Interviewer: The target is ribosomal RNA large subunit methyltransferase H from Bacillota, with this sequence: MFHITVLAVGRLKEKYLTEGAAEYLKRLSAYAKISVVEVEDGSLPENPAAAGGEKVKEKEGERLLGRLRPGTFLIALDVRGKMHSSEEMAEILNRLALSGRSDITFAIGGALGLSEKVLERAAMRLSFSRMTFPHQLVRLILLEQLYRWFKIARGEPYHY

The starting design is an 84-residue minibinder: MSYFELYAELFKRGRKKNPKKIVELVEFAVDQTAGFGFSEEDFEELMEAMAKFFKKEYNLSDEEVDLIVELALALRRDRQAQRQ

The predicted pose of the binder on its target:
Amino acid sequence: MFHITVLAVGRLKEKYLTEGAAEYLKRLSAYAKISVVEVEDGSLPENPAAAGGEKVKEKEGERLLGRLRPGTFLIALDVRGKMHSSEEMAEILNRLALSGRSDITFAIGGALGLSEKVLERAAMRLSFSRMTFPHQLVRLILLEQLYRWFKIARGEPYHY
Amino acid sequence: MSYFELYAELFKRGRKKNPKKIVELVEFAVDQTAGFGFSEEDFEELMEAMAKFFKKEYNLSDEEVDLIVELALALRRDRQAQRQ
């Protein structure tokens, strides 16, 4: 049985986003013990490119790292990570389970992205697109993709 | 206005930024949200939030932001029609 944690900075701010996420969490419960863990976002500085922005990322990163279960396989969502097809990700999940690594955490940064410490801790860096998207949308994309990967891994037709 | 007409309008604007990136971004967002069953109103709200994010991230004009939302709505309608 997979134990999957979606570990994210901040919360979904709109009802339709939380309802959309909840629908996919319900579907995913057939395949895994899945949970969403949210840590507090940092206050964005007036100039995010300055040292204040790096400090915000570091604080958010500390909060993320503090919520990791021991021995979890950490996958960092990062625009500079490796892009994989849905079939490749389904294969990766199967291989992890066969090697006894069924405790998996997907980390999603805040508005400024993930700190270097989180990226260094990650066993894998995953990208959905070379273009940067709002982090709340990235969370929704991840949930839909997880459902798709499990459907592929089980040879089941994907249903909307 | 149709997706093709909106795409042509974006291209005619003569912007220095490659309109192909904007279209790819819209296509990705529409495709990745297709499974959530959003109403058109909720989807429009999401695309508006996305377009504001992209305005800052990619230094877009207000006209490009408006076209992104219109493109996303038109594309979603087209893809829904093709499934039927």

How does it sit on the target?

Designer: The binder's second helix lays K21, L25, F28 and Q32 against the target's loop around M131 and F133 and its helical residues I141 and Q145. A binder loop carries F36 and F38 toward target L140, and the third helix runs from target Y16 to T132. These structures and all the outcomes are computed, not measured, so real binding may differ.

Interviewer: What does L46F do to binding strength?

Designer: Predicted strength drops sharply. Binder L46, in the third helix, rests against target Y16 and makes a backbone hydrogen bond to it. With the bulkier phenylalanine, the binder cannot be placed reliably, which suggests that being hydrophobic is not enough here.

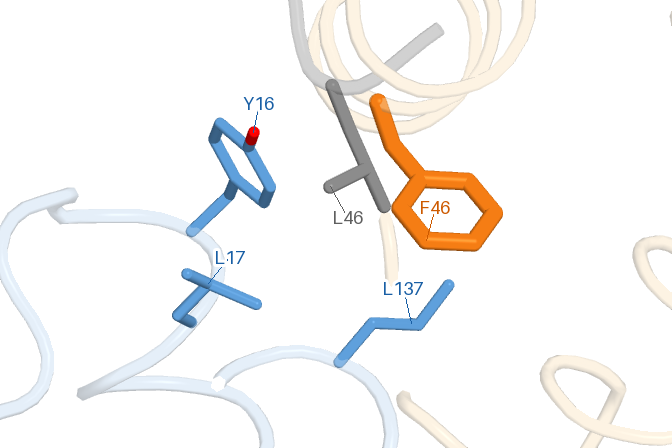
L46F is shown with the old side chain in gray, the new one in orange, and target Y16, L17 and L137 in blue. The close-ups each come from a single predicted structure, whose polar contacts are dashed; the description keeps to bonds found in a majority of the models.

Interviewer: Does L46V reduce binding?

Designer: Yes, predicted binding is much weaker than the starting design's. Valine is shorter than leucine and branches closer to the backbone, so it may not fit against target Y16, though its own contacts are uncertain.

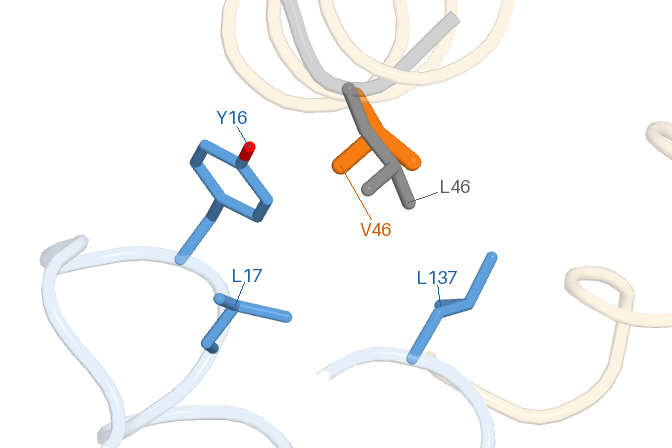
L46V is shown beside target Y16, L17 and L137.

Interviewer: Does K21V make the binder less effective?

Designer: Yes, it is predicted to bind less well. Binder K21 lies against target M131, probably using the long hydrocarbon part of its side chain. Valine may lack that reach, and this candidate has no dependable placement.

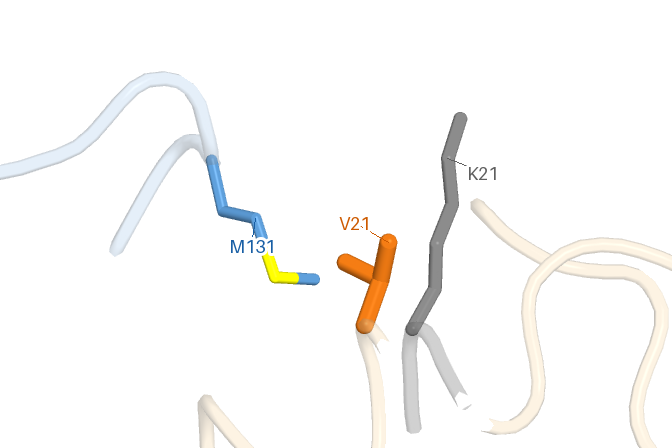
K21V appears next to target M131.

Interviewer: How does F36K affect the favourability of binding?

Designer: Computed favourability goes down steeply. From the binder's loop, F36 nestles among target G20, Y24, L140 and E144. Lysine replaces a broad, flat ring with a flexible charged chain, which probably covers that helical surface poorly. The binding arrangement becomes unclear.

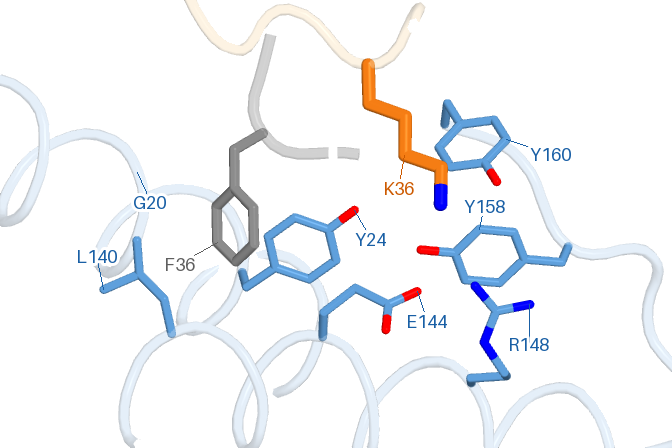
F36K is overlaid on the earlier pose, with target G20, Y24, L140, E144 and R148.

Interviewer: What happens to predicted affinity with L46I?

Designer: It falls a long way. Isoleucine matches leucine in size but branches differently, and the fit against target Y16 gives way to an uncertain complex. That points to shape as the requirement here.

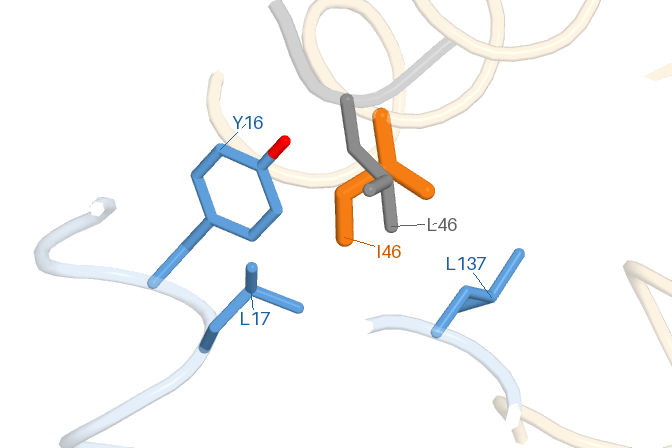
L46I is drawn with target Y16, L17 and L137.

Interviewer: What is the impact of L46Y on binding strength?

Designer: Modelled strength decreases greatly, and no trustworthy pose emerges. Tyrosine puts a ring and a hydroxyl where leucine meets target Y16. Larger, smaller and equal-sized replacements all fare badly, consistent with a site that suits leucine's particular shape.

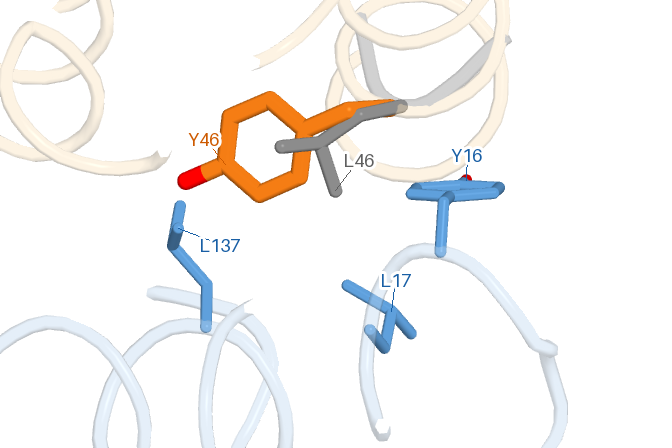
L46Y is overlaid on the earlier pose, near target Y16, L17 and L137.

Interviewer: Does F28T weaken binding?

Designer: Yes, severely, in the prediction. Binder F28 touches target F128, S129, F133 and I141, bridging a loop and a helix. Small, polar threonine presumably cannot span that largely hydrophobic patch, and the binder's position is left unresolved.

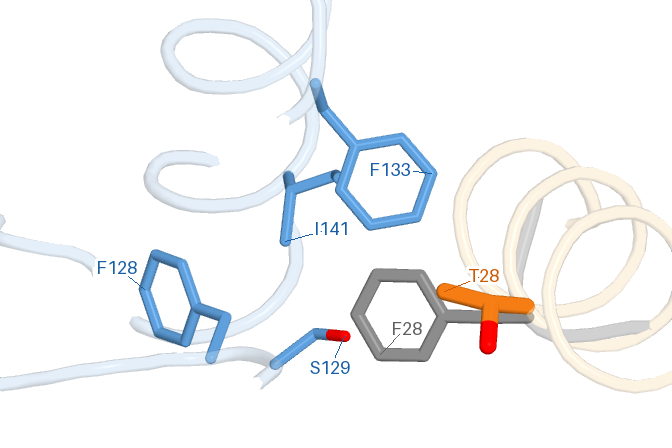
F28T is superimposed on the earlier pose, among target F128, S129, F133 and I141.

Interviewer: Is the binder less effective with Y58V?

Designer: Yes, it is expected to be far less effective. Binder Y58, in the third helix, leans on target M131 and hydrogen bonds to the backbone of target T132. Valine has neither the reach nor the hydroxyl, which may be why this candidate finds no clear seat.

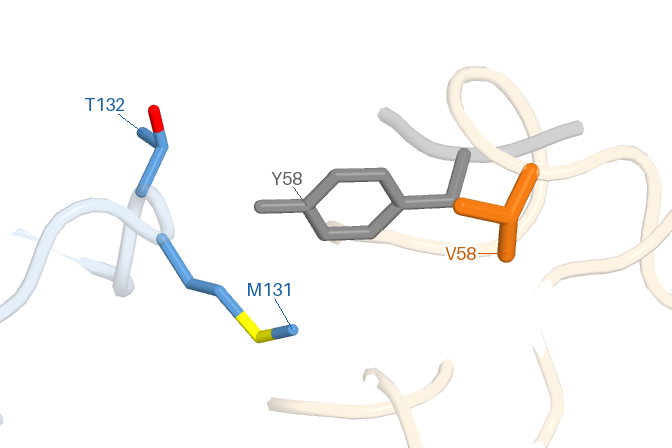
Y58V is overlaid on the earlier pose, beside target M131 and T132.

Interviewer: How favourable is binding with R83F?

Designer: Predicted favourability goes down, so the starting design remains the current lead. Binder R83, in the fourth helix, only grazes target Y160, and the phenylalanine version cannot be positioned with confidence. So light a contact does not explain the loss.

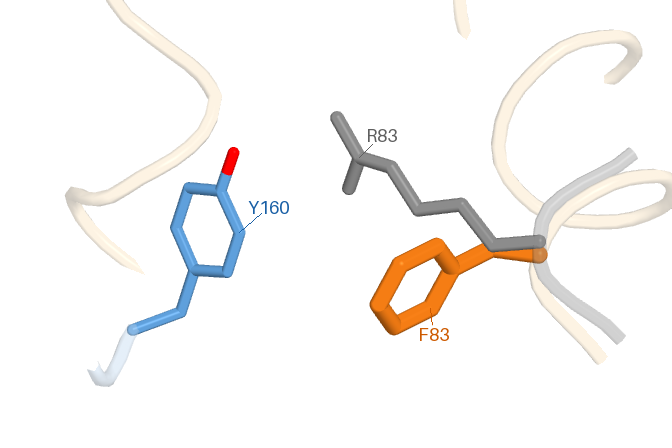
R83F is shown near target Y160.

Interviewer: How does predicted affinity respond to Q32S?

Designer: It rises greatly, and this candidate becomes the current lead. Binder Q32 touches target I141 and hydrogen bonds to target Q145; serine keeps only the I141 contact. Elsewhere, binder G35 gains a backbone hydrogen bond to target R27 and binder M50 meets target F133, while binder F28 leaves target S129. The smaller side chain may let the binder settle better, outweighing the lost hydrogen bond.

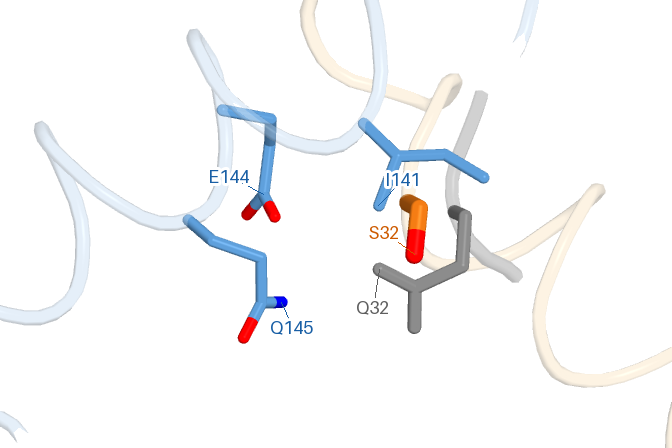
Q32S is drawn with target I141, E144 and Q145.

Interviewer: With Q32S carried forward, what does F54W do to binding strength?

Designer: Predicted strength decreases. In the third helix, tryptophan keeps phenylalanine's contact with target F133 and adds a hydrogen bond to the backbone of target T132. However, binder L25 loses target F133, and binder G35 loses its bond to target R27. The larger ring may gain locally while unsettling the wider fit.

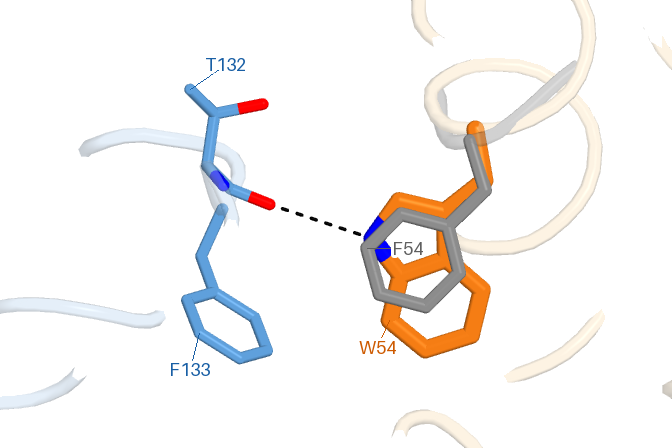
F54W appears beside target T132 and F133.

Interviewer: Does M50Y reduce binding?

Designer: Yes, predicted binding falls far below the current lead's. Binder M50 reaches from the third helix to target F133 and L137. Flexible methionine can mould itself to such hydrophobic neighbours, whereas a rigid tyrosine ring may crowd them. The new complex is too uncertain to confirm that.

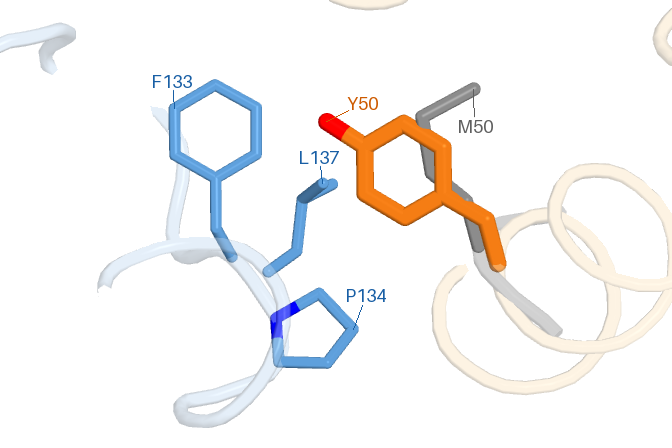
M50Y is shown with target F133, P134 and L137.

Interviewer: Does F53H leave the binder less effective?

Designer: No, it is predicted to be more effective, making Q32S+F53H the current lead. Binder F53 rests on target T132, F133 and P134. Histidine keeps a ring against F133 and P134 while hydrogen bonding to both the backbone and side chain of T132, so it plausibly suits this partly polar loop better. Binder M50 also gains target P134, while binder E45 loses target Y16.

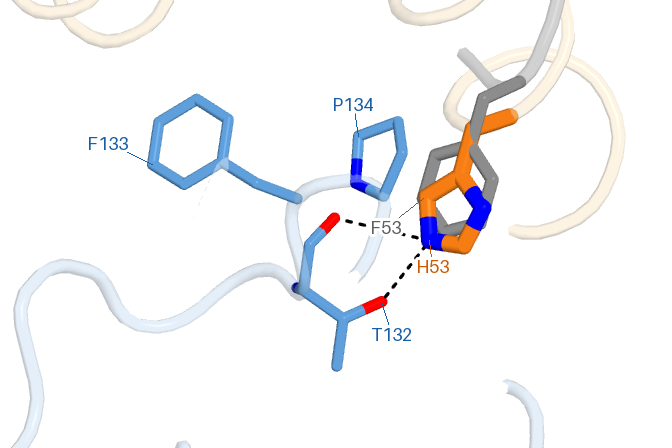
F53H is drawn beside target T132, F133 and P134.

Interviewer: How does D42N affect the favourability of binding?

Designer: Computed favourability is about the same, so the change is not kept. In the third helix, asparagine retains aspartate's contact with target Y16 and adds a backbone hydrogen bond to it, but binder L46 no longer rests against that tyrosine. The gain and loss may cancel.

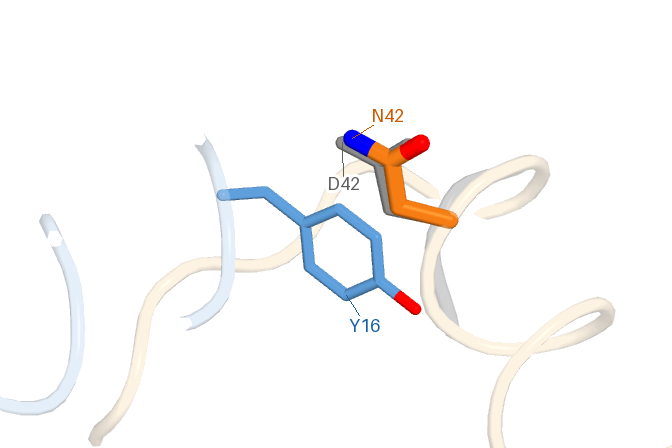
D42N appears next to target Y16.

Interviewer: Where does predicted affinity go with F36N?

Designer: It falls sharply. The ring lying against target G20, Y24, L140 and E144 becomes a short polar amide, and the binder's placement is in doubt. As with lysine, the likely cost is the loss of a broad hydrophobic surface.

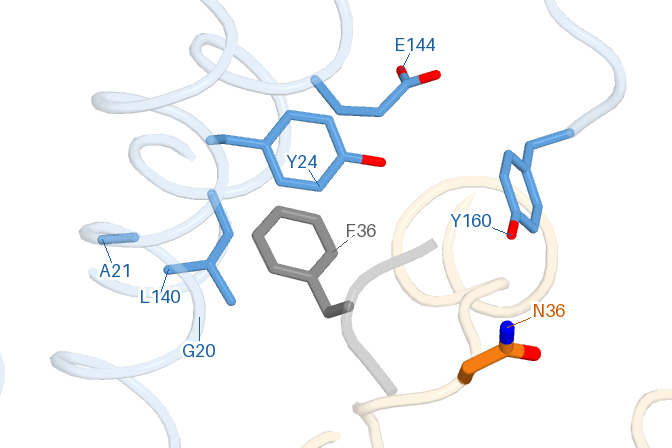
F36N is overlaid on the earlier pose, with target G20, A21, Y24, L140 and E144.

Interviewer: What impact does L25G have on binding strength?

Designer: Predicted strength increases, and the change joins the current lead. Binder L25 presses against target M131 and F133, whereas glycine only skims them and target S129. Meanwhile, binder K21 reaches target R130, binder I22 meets target M131, and binder Y58 gains a hydrogen bond to the side chain of target T132. Glycine usually costs helix stability, but removing bulk here may let the target's loop lie closer.

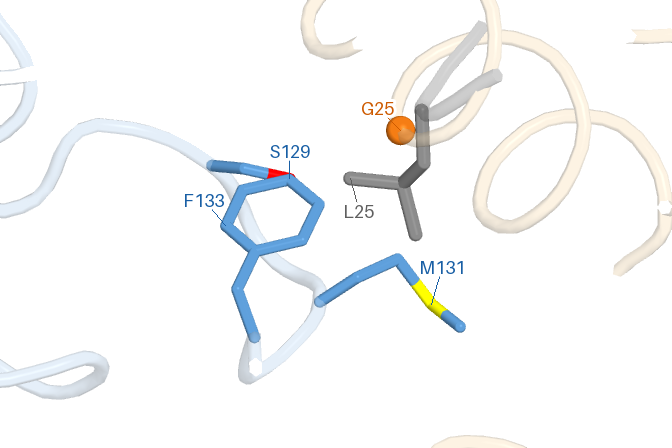
L25G is shown with target S129, M131 and F133.

Interviewer: Which design comes out best overall?

Designer: L25G+Q32S+F53H, which has a confidently modelled interface and is predicted to bind far better than the start. Its sequence is: MSYFELYAELFKRGRKKNPKKIVEGVEFAVDSTAGFGFSEEDFEELMEAMAKHFKKEYNLSDEEVDLIVELALALRRDRQAQRQ

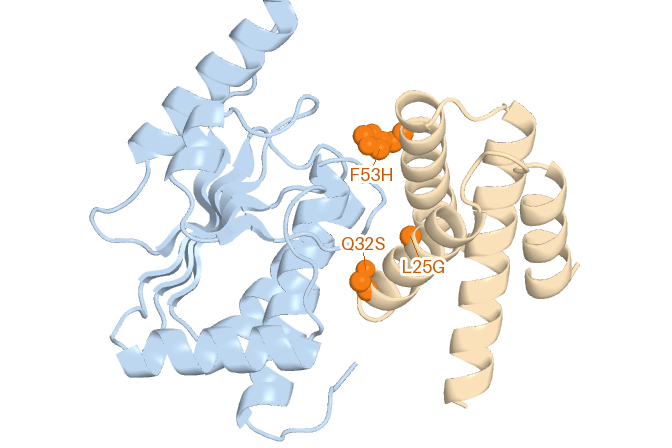
The whole final complex shows the target in pale blue and the binder in pale orange, with L25G+Q32S+F53H marked by orange spheres.

Interviewer: What does this target want from a binder?

Designer: The predictions favour hydrophobic side chains of particular shapes: an aromatic F28 against target F128, F133 and I141, an aromatic F36 against target Y24 and L140, leucine at 46 beside target Y16, and a flexible M50 against target F133 and L137. Along the target's loop, they favour the binder's hydrogen-bonding rings H53 and Y58 facing target T132, and a long K21 across target R130 and M131. Small residues do better at binder positions 25 and 32, apparently by making room for other contacts. Binder R83, which ends up hydrogen bonded to target Y160, also looks worth keeping.

They disfavour polar replacements for the rings at binder positions 28 and 36, reshaping the leucine at 46, bulkier rings at 50 and 54, and valine at 21 or 58. An added hydrogen bond is not enough by itself, and has to be weighed against the contacts lost elsewhere.